# Supplementary Note: Sequential Edits to a Nanobody Against a DUF6641 Family Protein

## Sequences and site

The target is a DUF6641 family protein from *Terasakiella*; the sequence shown may be one domain of it.

Target sequence: MMMTYLEKLKLEKEQKMNNQSPFERAKTKLLVNLDKQLKAAEAMVKGEKHLVERFAFVKADDGSKVKTLVKRPVRKWYWRDATGLVRFAVRVRNKRLELAAGKTDIVVGDDKELPAAIGVVMDAVKAGELDEPIRLTV

Starting nanobody: EVQLVESGGGQVETGGSLRLSCQASGSVSSIRAIAWFRQRPGKEREFVATITIRGGRATYGSSVKGRFTISRDNAKSTVYLQMNSLKPEDTAVYYCYAVNFLSDSWGQGTQVTVSS

Backbone model:
């Protein structure tokens, strides 16, 4: 018996990993997607394109389709409205998230201010300010 | 909080010109864009023009494009609307509007009357 050595250690029940609720998974995915939007917005302000890598099937010279790593733009959550102002809408499951009663859109203004506005949204998510509307999506 | 004061309204004949001013005070550093809207008699407010403060990008409603020019003077916290070739249908109360991240601010309005 080797109980003397184990007694020098703090023993606990098995910790179950990856025990996130549907809400916690949705919140994590939203933050990942917001970061993609932030990087796209930062590139836009610099006059650059932001591409993300994904696999796609591309036709080879012999006619077969080969799984190839390609670069594609992210689907943007921002646009310019009819008054010329940039708008941003947070999306969960391809739907605009209601940020306040009856309100889905953030009026950002100039495109140079979009990265900062996305940053504020990310901070709001981290602070739990969007937890209620996120819960309503699950 | 942001306060907006319009000036420069008045009466002018068809084909004439007026220059409106919108002076901002208070938390002016929070303003992202200044816009002009107007409300014609019996109509809802309609978009006239906007200018972004940081980038200086101007956008115009289709009914005023080519006749009106929006500009800014950031040092004076003032936005101008130069209205040329005025028509009777331009008769309206003109409102200045400030876009902040979390709030809206409207001016009191200034009357523009274009006579035949």
């Amino acid at each position: 018996m080797m109980m003397t050595y184990l007694e020098k250690l703090k023993l606990e029940k098995e910790q179950k990993m990856n025990n996130q609720s549907p809400f916690e998974r949705a919140k994590t995915k939203l933050l990942v997607n917001l970061d993609k939007q932030l990087k796209a917005a930062e590139a836009m302000v610099k006059g650059e394109k932001h591409l993300v890598e994904r696999f796609a099937f591309v036709k080879a010279d012999d006619g077969s389709k080969v799984k190839t790593l390609v670069k594609r733009p992210v689907r943007k959550w921002y646009w310019r409205d009819a008054t010329g102002l940039v708008r941003f809408a947070v999306r969960v499951r391809n739907k605009r998230l209601e940020l306040a009663a009856g309100k889905t859109d953030i009026v950002v203004g100039d495109d140079k201010e979009l990265p900062a506005a996305i940053g504020v949204v990310m901070d709001a998510v981290k602070a739990g300010e969007l937890d209620e509307p996120i819960r309503l999506t699950v | 909080e942001v306060q907006l004061v319009e000036s420069g309204g008045g009466q002018v004949e068809t084909g004439g010109s007026l220059r409106l001013s919108c002076q901002a005070s208070g938390s002016v550093s929070s303003i992202r864009a200044i816009a002009w809207f107007r409300q014609r008699p019996g109509k809802e407010r309609e978009f006239v023009a906007t200018i972004t403060i940081r980038g200086g990008r101007a956008t115009y409603g289709s009914s005023v494009k080519g006749r009106f020019t929006i500009s800014r003077d950031n040092a004076k916290s003032t936005v101008y609307l130069q209205m040329n070739s005025l028509k009777p249908e331009d008769t309206a109360v003109y409102y200045c509007y400030a876009v902040n991240f979390l709030s809206d601010s409207w001016g009191q309005g200034t009357q523009v009357t274009v006579s035949s």

Residues are numbered sequentially along each chain. The structures described here were computed, and whether an edit strengthened or weakened binding was likewise judged by computation, not measured.

The modelled site combined a hydrophobic strand (target Ile106, Val107 and Val108) with an acidic stretch (target Asp110, Asp111 and Glu113). In the starting nanobody, CDR1 Arg32 formed a salt bridge with target Glu113. In CDR2, Thr50 packed against target Leu85, Thr52 hydrogen-bonded to target Asp110, and the Gly55 backbone did the same. Arg57 lay against target Arg80, a like charge, while CDR3 Val99 and Phe101 covered target Val107, Ile106 and Ala117. Each round edited the best design so far, called the parent sequence.

## Round 1: Thr52 to Ser

Changing CDR2 Thr52 to Ser made predicted binding weaker, and the parent sequence stayed as it was. Thr52 had packed on target Asp110 and hydrogen-bonded to it. Serine keeps the hydroxyl but loses a methyl group, so the lost packing may have mattered. The variant had no reliable modelled placement, so its new contacts are unknown.

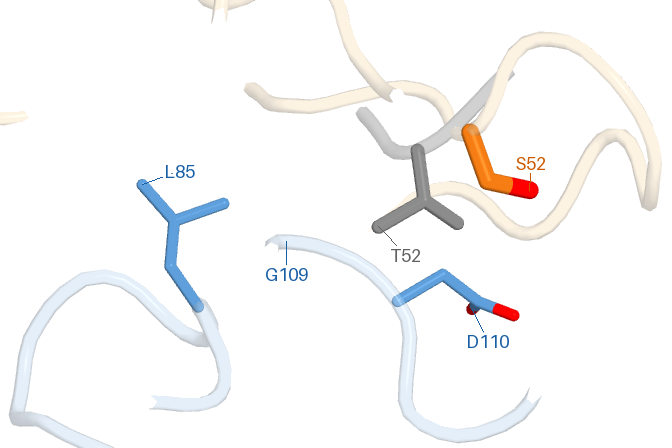
Close-up of Thr52 to Ser, with the old side chain in gray, the new one in orange and target Leu85, Gly109 and Asp110 in blue. In every panel, a dashed line is a polar contact in that particular model; a bond that most other predictions lack is treated as absent in the text.

## Round 2: Arg57 to Glu

With CDR2 Arg57 changed to Glu, the modelled interaction got weaker, and the edit was not kept. Arg57 had packed on target Arg80 despite the like charge. Glutamate would remove that clash, but it would also put a negative charge near target Asp110 and Asp111, a plausible reason for the loss. No dependable pose was available to test this.

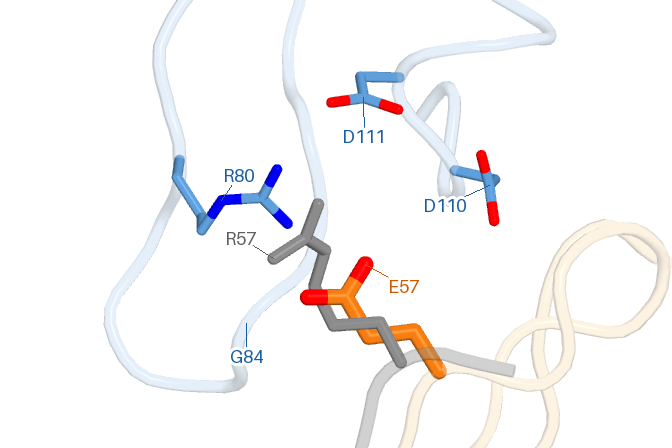
Close-up of Arg57 to Glu, with target Arg80, Gly84, Asp110 and Asp111.

## Round 3: Arg57 to Pro

Predicted binding was again weaker when Arg57 became Pro, and the parent sequence was retained. Proline has neither the positive charge nor the long side chain that had reached target Arg80. Losing a positive charge beside the target's acids could explain this result as well as the previous one, though the model again gave no trustworthy contacts.

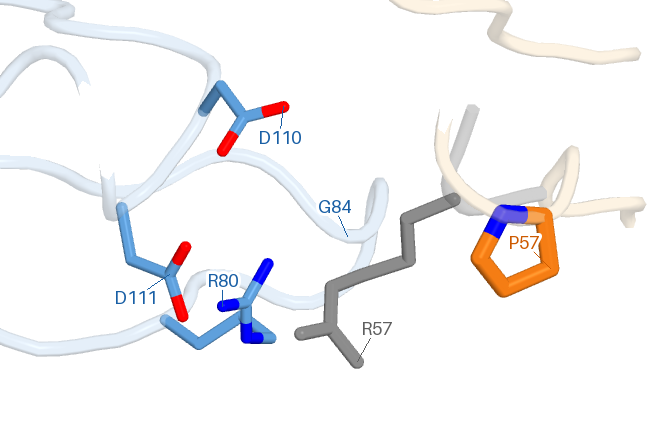
Close-up of Arg57 to Pro, with target Arg80, Gly84, Asp110 and Asp111.

## Round 4: Thr52 to Glu, Gly55 to Arg, Arg57 to Phe, Val99 to Leu

Together, these four edits made predicted binding much weaker, and none was carried forward. The parent residues had supplied two hydrogen bonds to target Asp110, from Thr52 and the Gly55 backbone, plus packing on target Arg80 and Val107. Glu52 would bring a negative charge towards target Asp110, a likely liability. The effects of the four cannot be separated, and the new interface was not resolved.

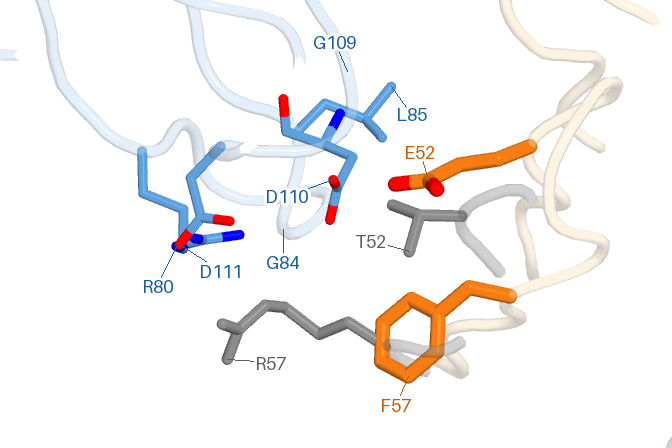
Close-up of Thr52 to Glu and Arg57 to Phe, with target Arg80, Gly84, Leu85, Gly109, Asp110 and Asp111.

## Round 5: Ala33 to Ile

The CDR1 edit Ala33 to Ile left the modelled interaction far weaker, so Ala33 stayed. This small residue had only grazed target Leu85. Isoleucine is also hydrophobic but much bulkier, so crowding is a reasonable inference, although no convincing bound arrangement emerged to show it.

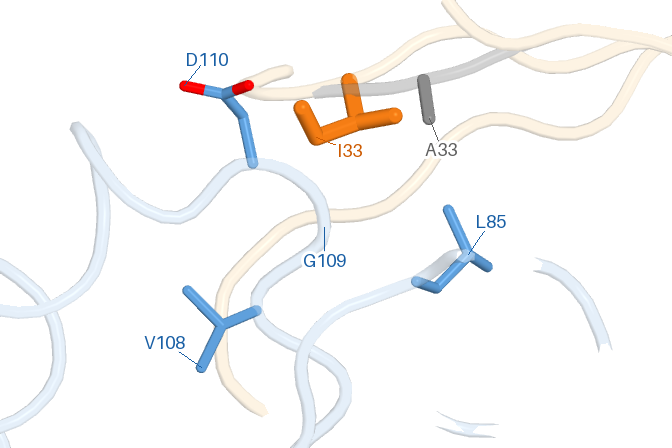
Close-up of Ala33 to Ile, with target Leu85, Val108, Gly109 and Asp110.

## Round 6: Arg32 to Val

Replacing CDR1 Arg32 with Val made predicted binding stronger, and Val32 entered the parent sequence. The contacts do not explain the gain. The salt bridge with target Glu113 disappeared, and Val32 made only light contact with target Val107, Val108 and Gly109. Elsewhere, binder Thr52 gained packing on target Gly109, while Phe101 lost its contact with target Ala117.

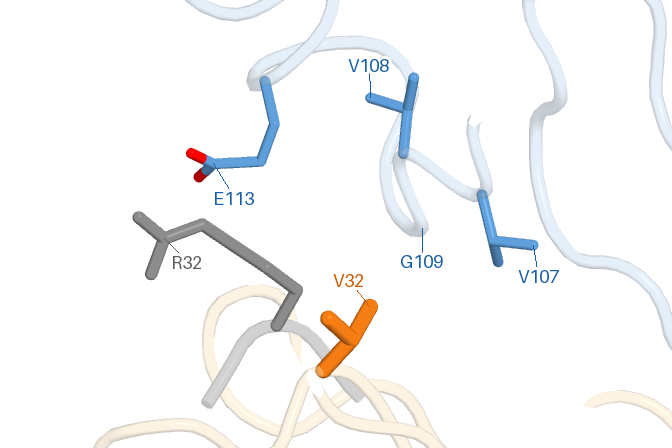
Close-up of Arg32 to Val, with target Val107, Val108, Gly109 and Glu113.

## Round 7: Arg54 to Tyr, Gly55 to Phe, Thr59 to Val

This CDR2 trio made the modelled interaction much weaker, and the parent sequence did not change. In that parent, Arg54 formed a salt bridge with target Glu113, the Gly55 backbone hydrogen-bonded to target Asp110, and Thr59 packed on target Thr83 and Gly84. Tyrosine cannot replace arginine's charge opposite Glu113, which may have contributed. No single edit can be blamed, and the variant's own contacts remained uncertain.

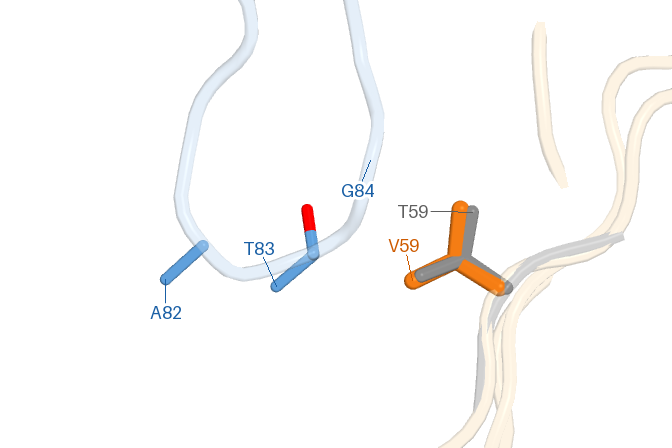
Close-up of Thr59 to Val, with the variant laid onto the earlier design's pose and target Ala82, Thr83 and Gly84 drawn.

## Round 8: Thr52 to Gly, Gly55 to Leu, Arg57 to Glu, Val99 to Ala

Predicted binding fell sharply with these four edits, and all were dropped. Arg57 in the parent sequence now formed a salt bridge with target Asp111, which glutamate would turn into a repulsion. Glycine at 52 would also remove the side chain that held target Asp110 and packed on Gly109. Either could have contributed, but the round does not isolate them, and the model did not settle on a binding mode.

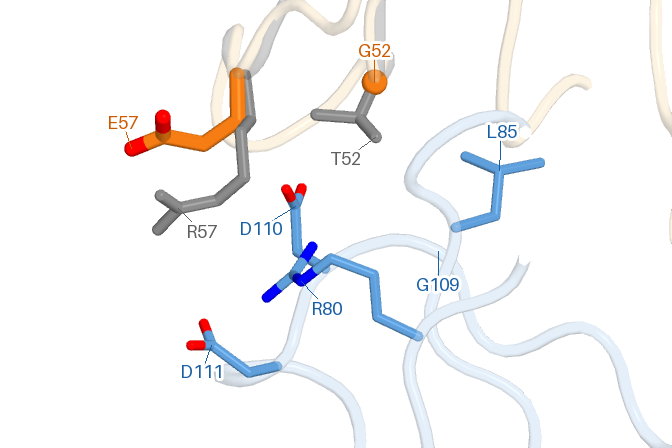
Close-up of Arg57 to Glu and Thr52 to Gly, with the variant laid onto the earlier design's pose and target Arg80, Leu85, Gly109, Asp110 and Asp111 drawn.

## Round 9: Gly55 to Lys

Gly55 to Lys, tried alone, gave a weaker modelled interaction and was not adopted. The Gly55 backbone hydrogen bond to target Asp110 was lost, and Lys55 packed instead on target Lys112. Two positive charges side by side are unfavorable, which may explain the result. Val32 gained packing on target Glu113 and Phe101 on target Ala117, but Thr52 lost target Gly109.

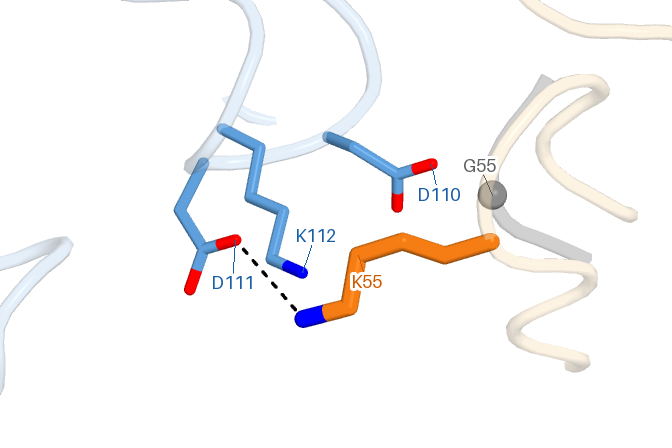
Close-up of Gly55 to Lys, with target Asp110, Asp111 and Lys112.

## Round 10: Thr50 to Ser, Thr52 to His, Gly55 to Tyr

These three CDR2 edits left predicted binding much weaker, and the parent sequence remained in place. Its Thr50 side chain had hydrogen-bonded to the backbone of target Thr83 and packed on Leu85, while Thr52 and Gly55 both engaged target Asp110. Larger side chains at 52 and 55 may not have fitted there, but the edits came together and yielded no firm pose.

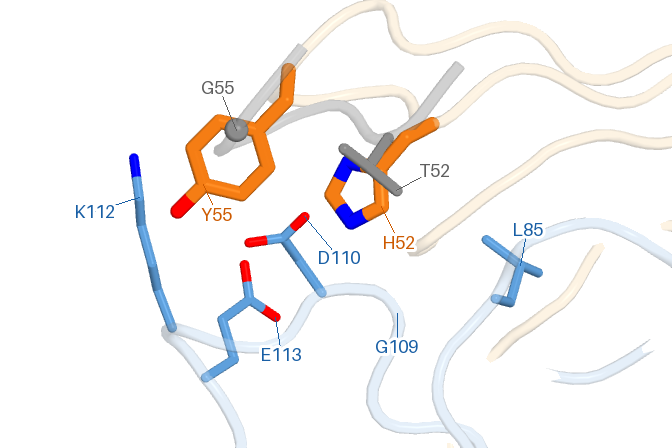
Close-up of Thr52 to His and Gly55 to Tyr, with target Leu85, Gly109, Asp110, Lys112 and Glu113.

## Round 11: Val32 to Arg, Gly55 to Thr, Phe101 to Tyr, Ser103 to Trp

Predicted binding became far stronger with this set, and all four edits joined the parent sequence. Arg32 returned, with a salt bridge to target Glu113 and a side-chain hydrogen bond to the backbone of Val108. Thr55 hydrogen-bonded to target Asp110 and packed on Asp110 and Glu113. Tyr101 packed on target Ile106, Val108 and Ala117, with a backbone-to-backbone hydrogen bond to Val107, where Phe101 had held no steady contact. Trp103 only brushed target Lys103, but neighboring Leu102 gained packing on Leu99. The broader set of polar and hydrophobic contacts plausibly underlies the gain, without showing which edit mattered most.

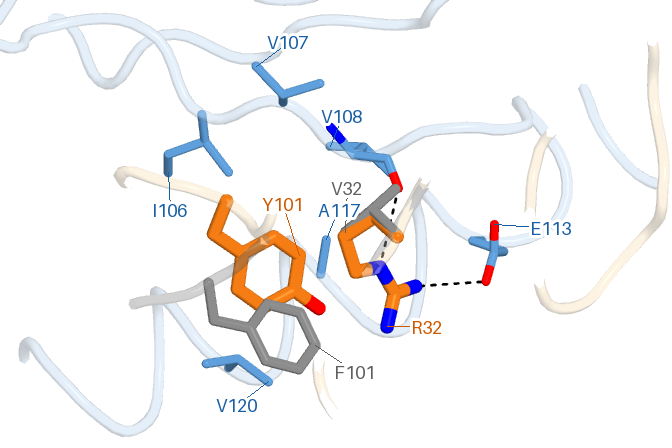
Close-up of Phe101 to Tyr and Val32 to Arg, with the old binder laid onto the new pose and target Ile106, Val107, Val108, Glu113, Ala117 and Val120 drawn.

## Round 12: Ala58 to Thr

The modelled interaction was much weaker after CDR2 Ala58 became Thr, so alanine was kept. Neither residue touched the target steadily, and the contacts do not fully explain so large a drop. The surroundings did shift: Arg32 lost its hydrogen bond to the target Val108 backbone, Ala33 lost Leu85 and Thr52 lost Gly109. Arg54 gained a backbone hydrogen bond to target Asp110.

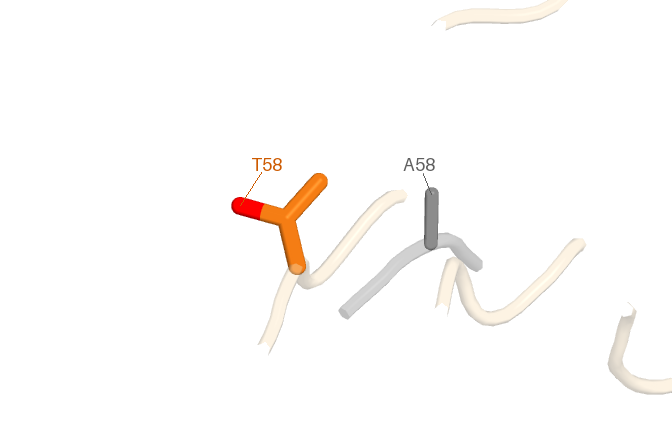
Close-up of Ala58 to Thr, with no target residue close enough to be drawn.

## Round 13: Thr52 to Ser, Arg54 to Thr, Thr55 to Gly, Tyr101 to Leu

This combination made predicted binding far weaker and was set aside. It replaced Arg54, which paired with target Glu113, Thr55, which bonded to Asp110, and Tyr101, which packed on Ile106, Val108 and Ala117. Loss of charge and of an aromatic ring could both have contributed. Their shares are unknown, as is the variant's true arrangement.

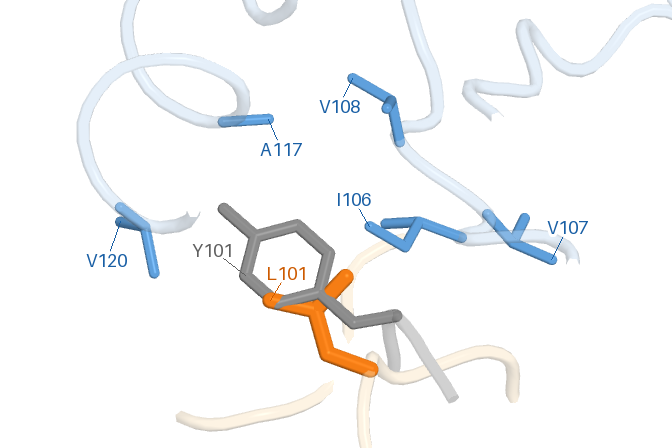
Close-up of Tyr101 to Leu, with the variant laid onto the earlier design's pose and target Ile106, Val107, Val108, Ala117 and Val120 drawn.

## Round 14: Val99 to Ala, Asn100 to Thr, Asp104 to Glu

These CDR3 edits gave a stronger modelled interaction and passed into the parent sequence together. Ala99 still packed on target Val107, Thr100 touched it only lightly, as Asn100 had, and residue 104 made no steady contact either way. The clearest gain was at the unedited Trp103, which now packed on target Ala100 and Lys103. Tyr101 lost Val108, and Leu102 lost Ile106 and a backbone hydrogen bond to Lys103, so the contacts explain the improvement only in part.

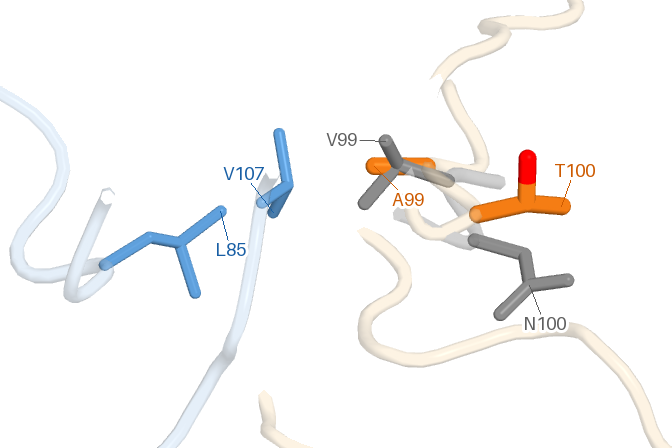
Close-up of Val99 to Ala and Asn100 to Thr, with target Leu85 and Val107.

## Round 15: Thr55 to Asp, Tyr101 to Trp, Leu102 to Ile

Predicted binding was much weaker with these three edits, and the parent sequence was kept. Trp101 retained target Ile106, Ala117 and the backbone bond to Val107, and added Val120; Ile102 kept Leu99 and added Ile106. Asp55, however, sat close to target Asp110 with the same charge. That repulsion is the likeliest visible cause, though it was not tested alone.

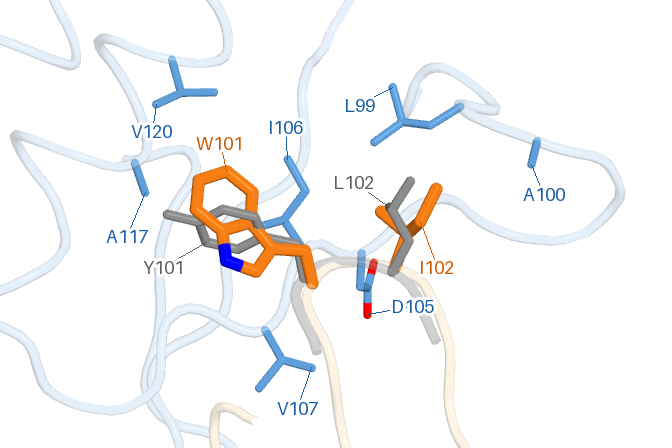
Close-up of Tyr101 to Trp and Leu102 to Ile, with target Leu99, Ala100, Asp105, Ile106, Val107, Ala117 and Val120.

## Final design

The best design overall was the parent sequence formed in round 14, with much stronger predicted binding than the starting nanobody. It differs from the start by Gly55 to Thr, Val99 to Ala, Asn100 to Thr, Phe101 to Tyr, Ser103 to Trp and Asp104 to Glu.

Final nanobody: EVQLVESGGGQVETGGSLRLSCQASGSVSSIRAIAWFRQRPGKEREFVATITIRTGRATYGSSVKGRFTISRDNAKSTVYLQMNSLKPEDTAVYYCYAATYLWESWGQGTQVTVSS

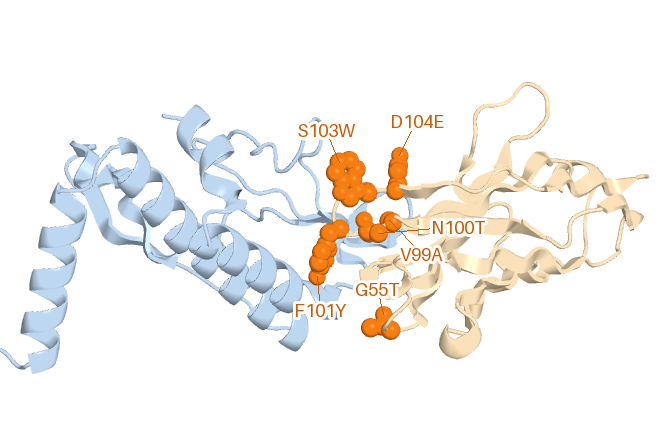
The whole final complex, with the target in pale blue, the binder in pale orange and the side chains that differ from the start as orange spheres.

## What this target wants from a binder

The predictions favor positive charge facing the target's acidic stretch. Arg57 has the firmest support: Glu and Pro each weakened predicted binding alone, and the final model pairs it with target Asp110 and Asp111. Arg54 faces Glu113, but its replacements were tested only in groups. Arg32 is less settled, since Val was favored in one background and Arg returned within a successful set.

Small polar residues suit the area around Asp110. Thr52 was preferred even to Ser. At position 55, Thr arrived with a large gain, Lys was unfavorable alone, and Asp or bulky residues appeared only in weakened combinations. Thr50 and Thr59 appear useful beside target Thr83, though neither was tested singly. Ala33 and Ala58 are best left small.

In CDR3, the predictions favor Tyr101 against target Ile106 and Ala117, Leu102 on Leu99, and Trp103 over Ala100 and Lys103. Ala99 is sufficient against Val107 in the final background. These preferences come from grouped edits and are therefore tentative. The main things to avoid are negative charge near Asp110 and Asp111, positive charge at position 55 near Lys112, and added bulk at positions 33 and 58.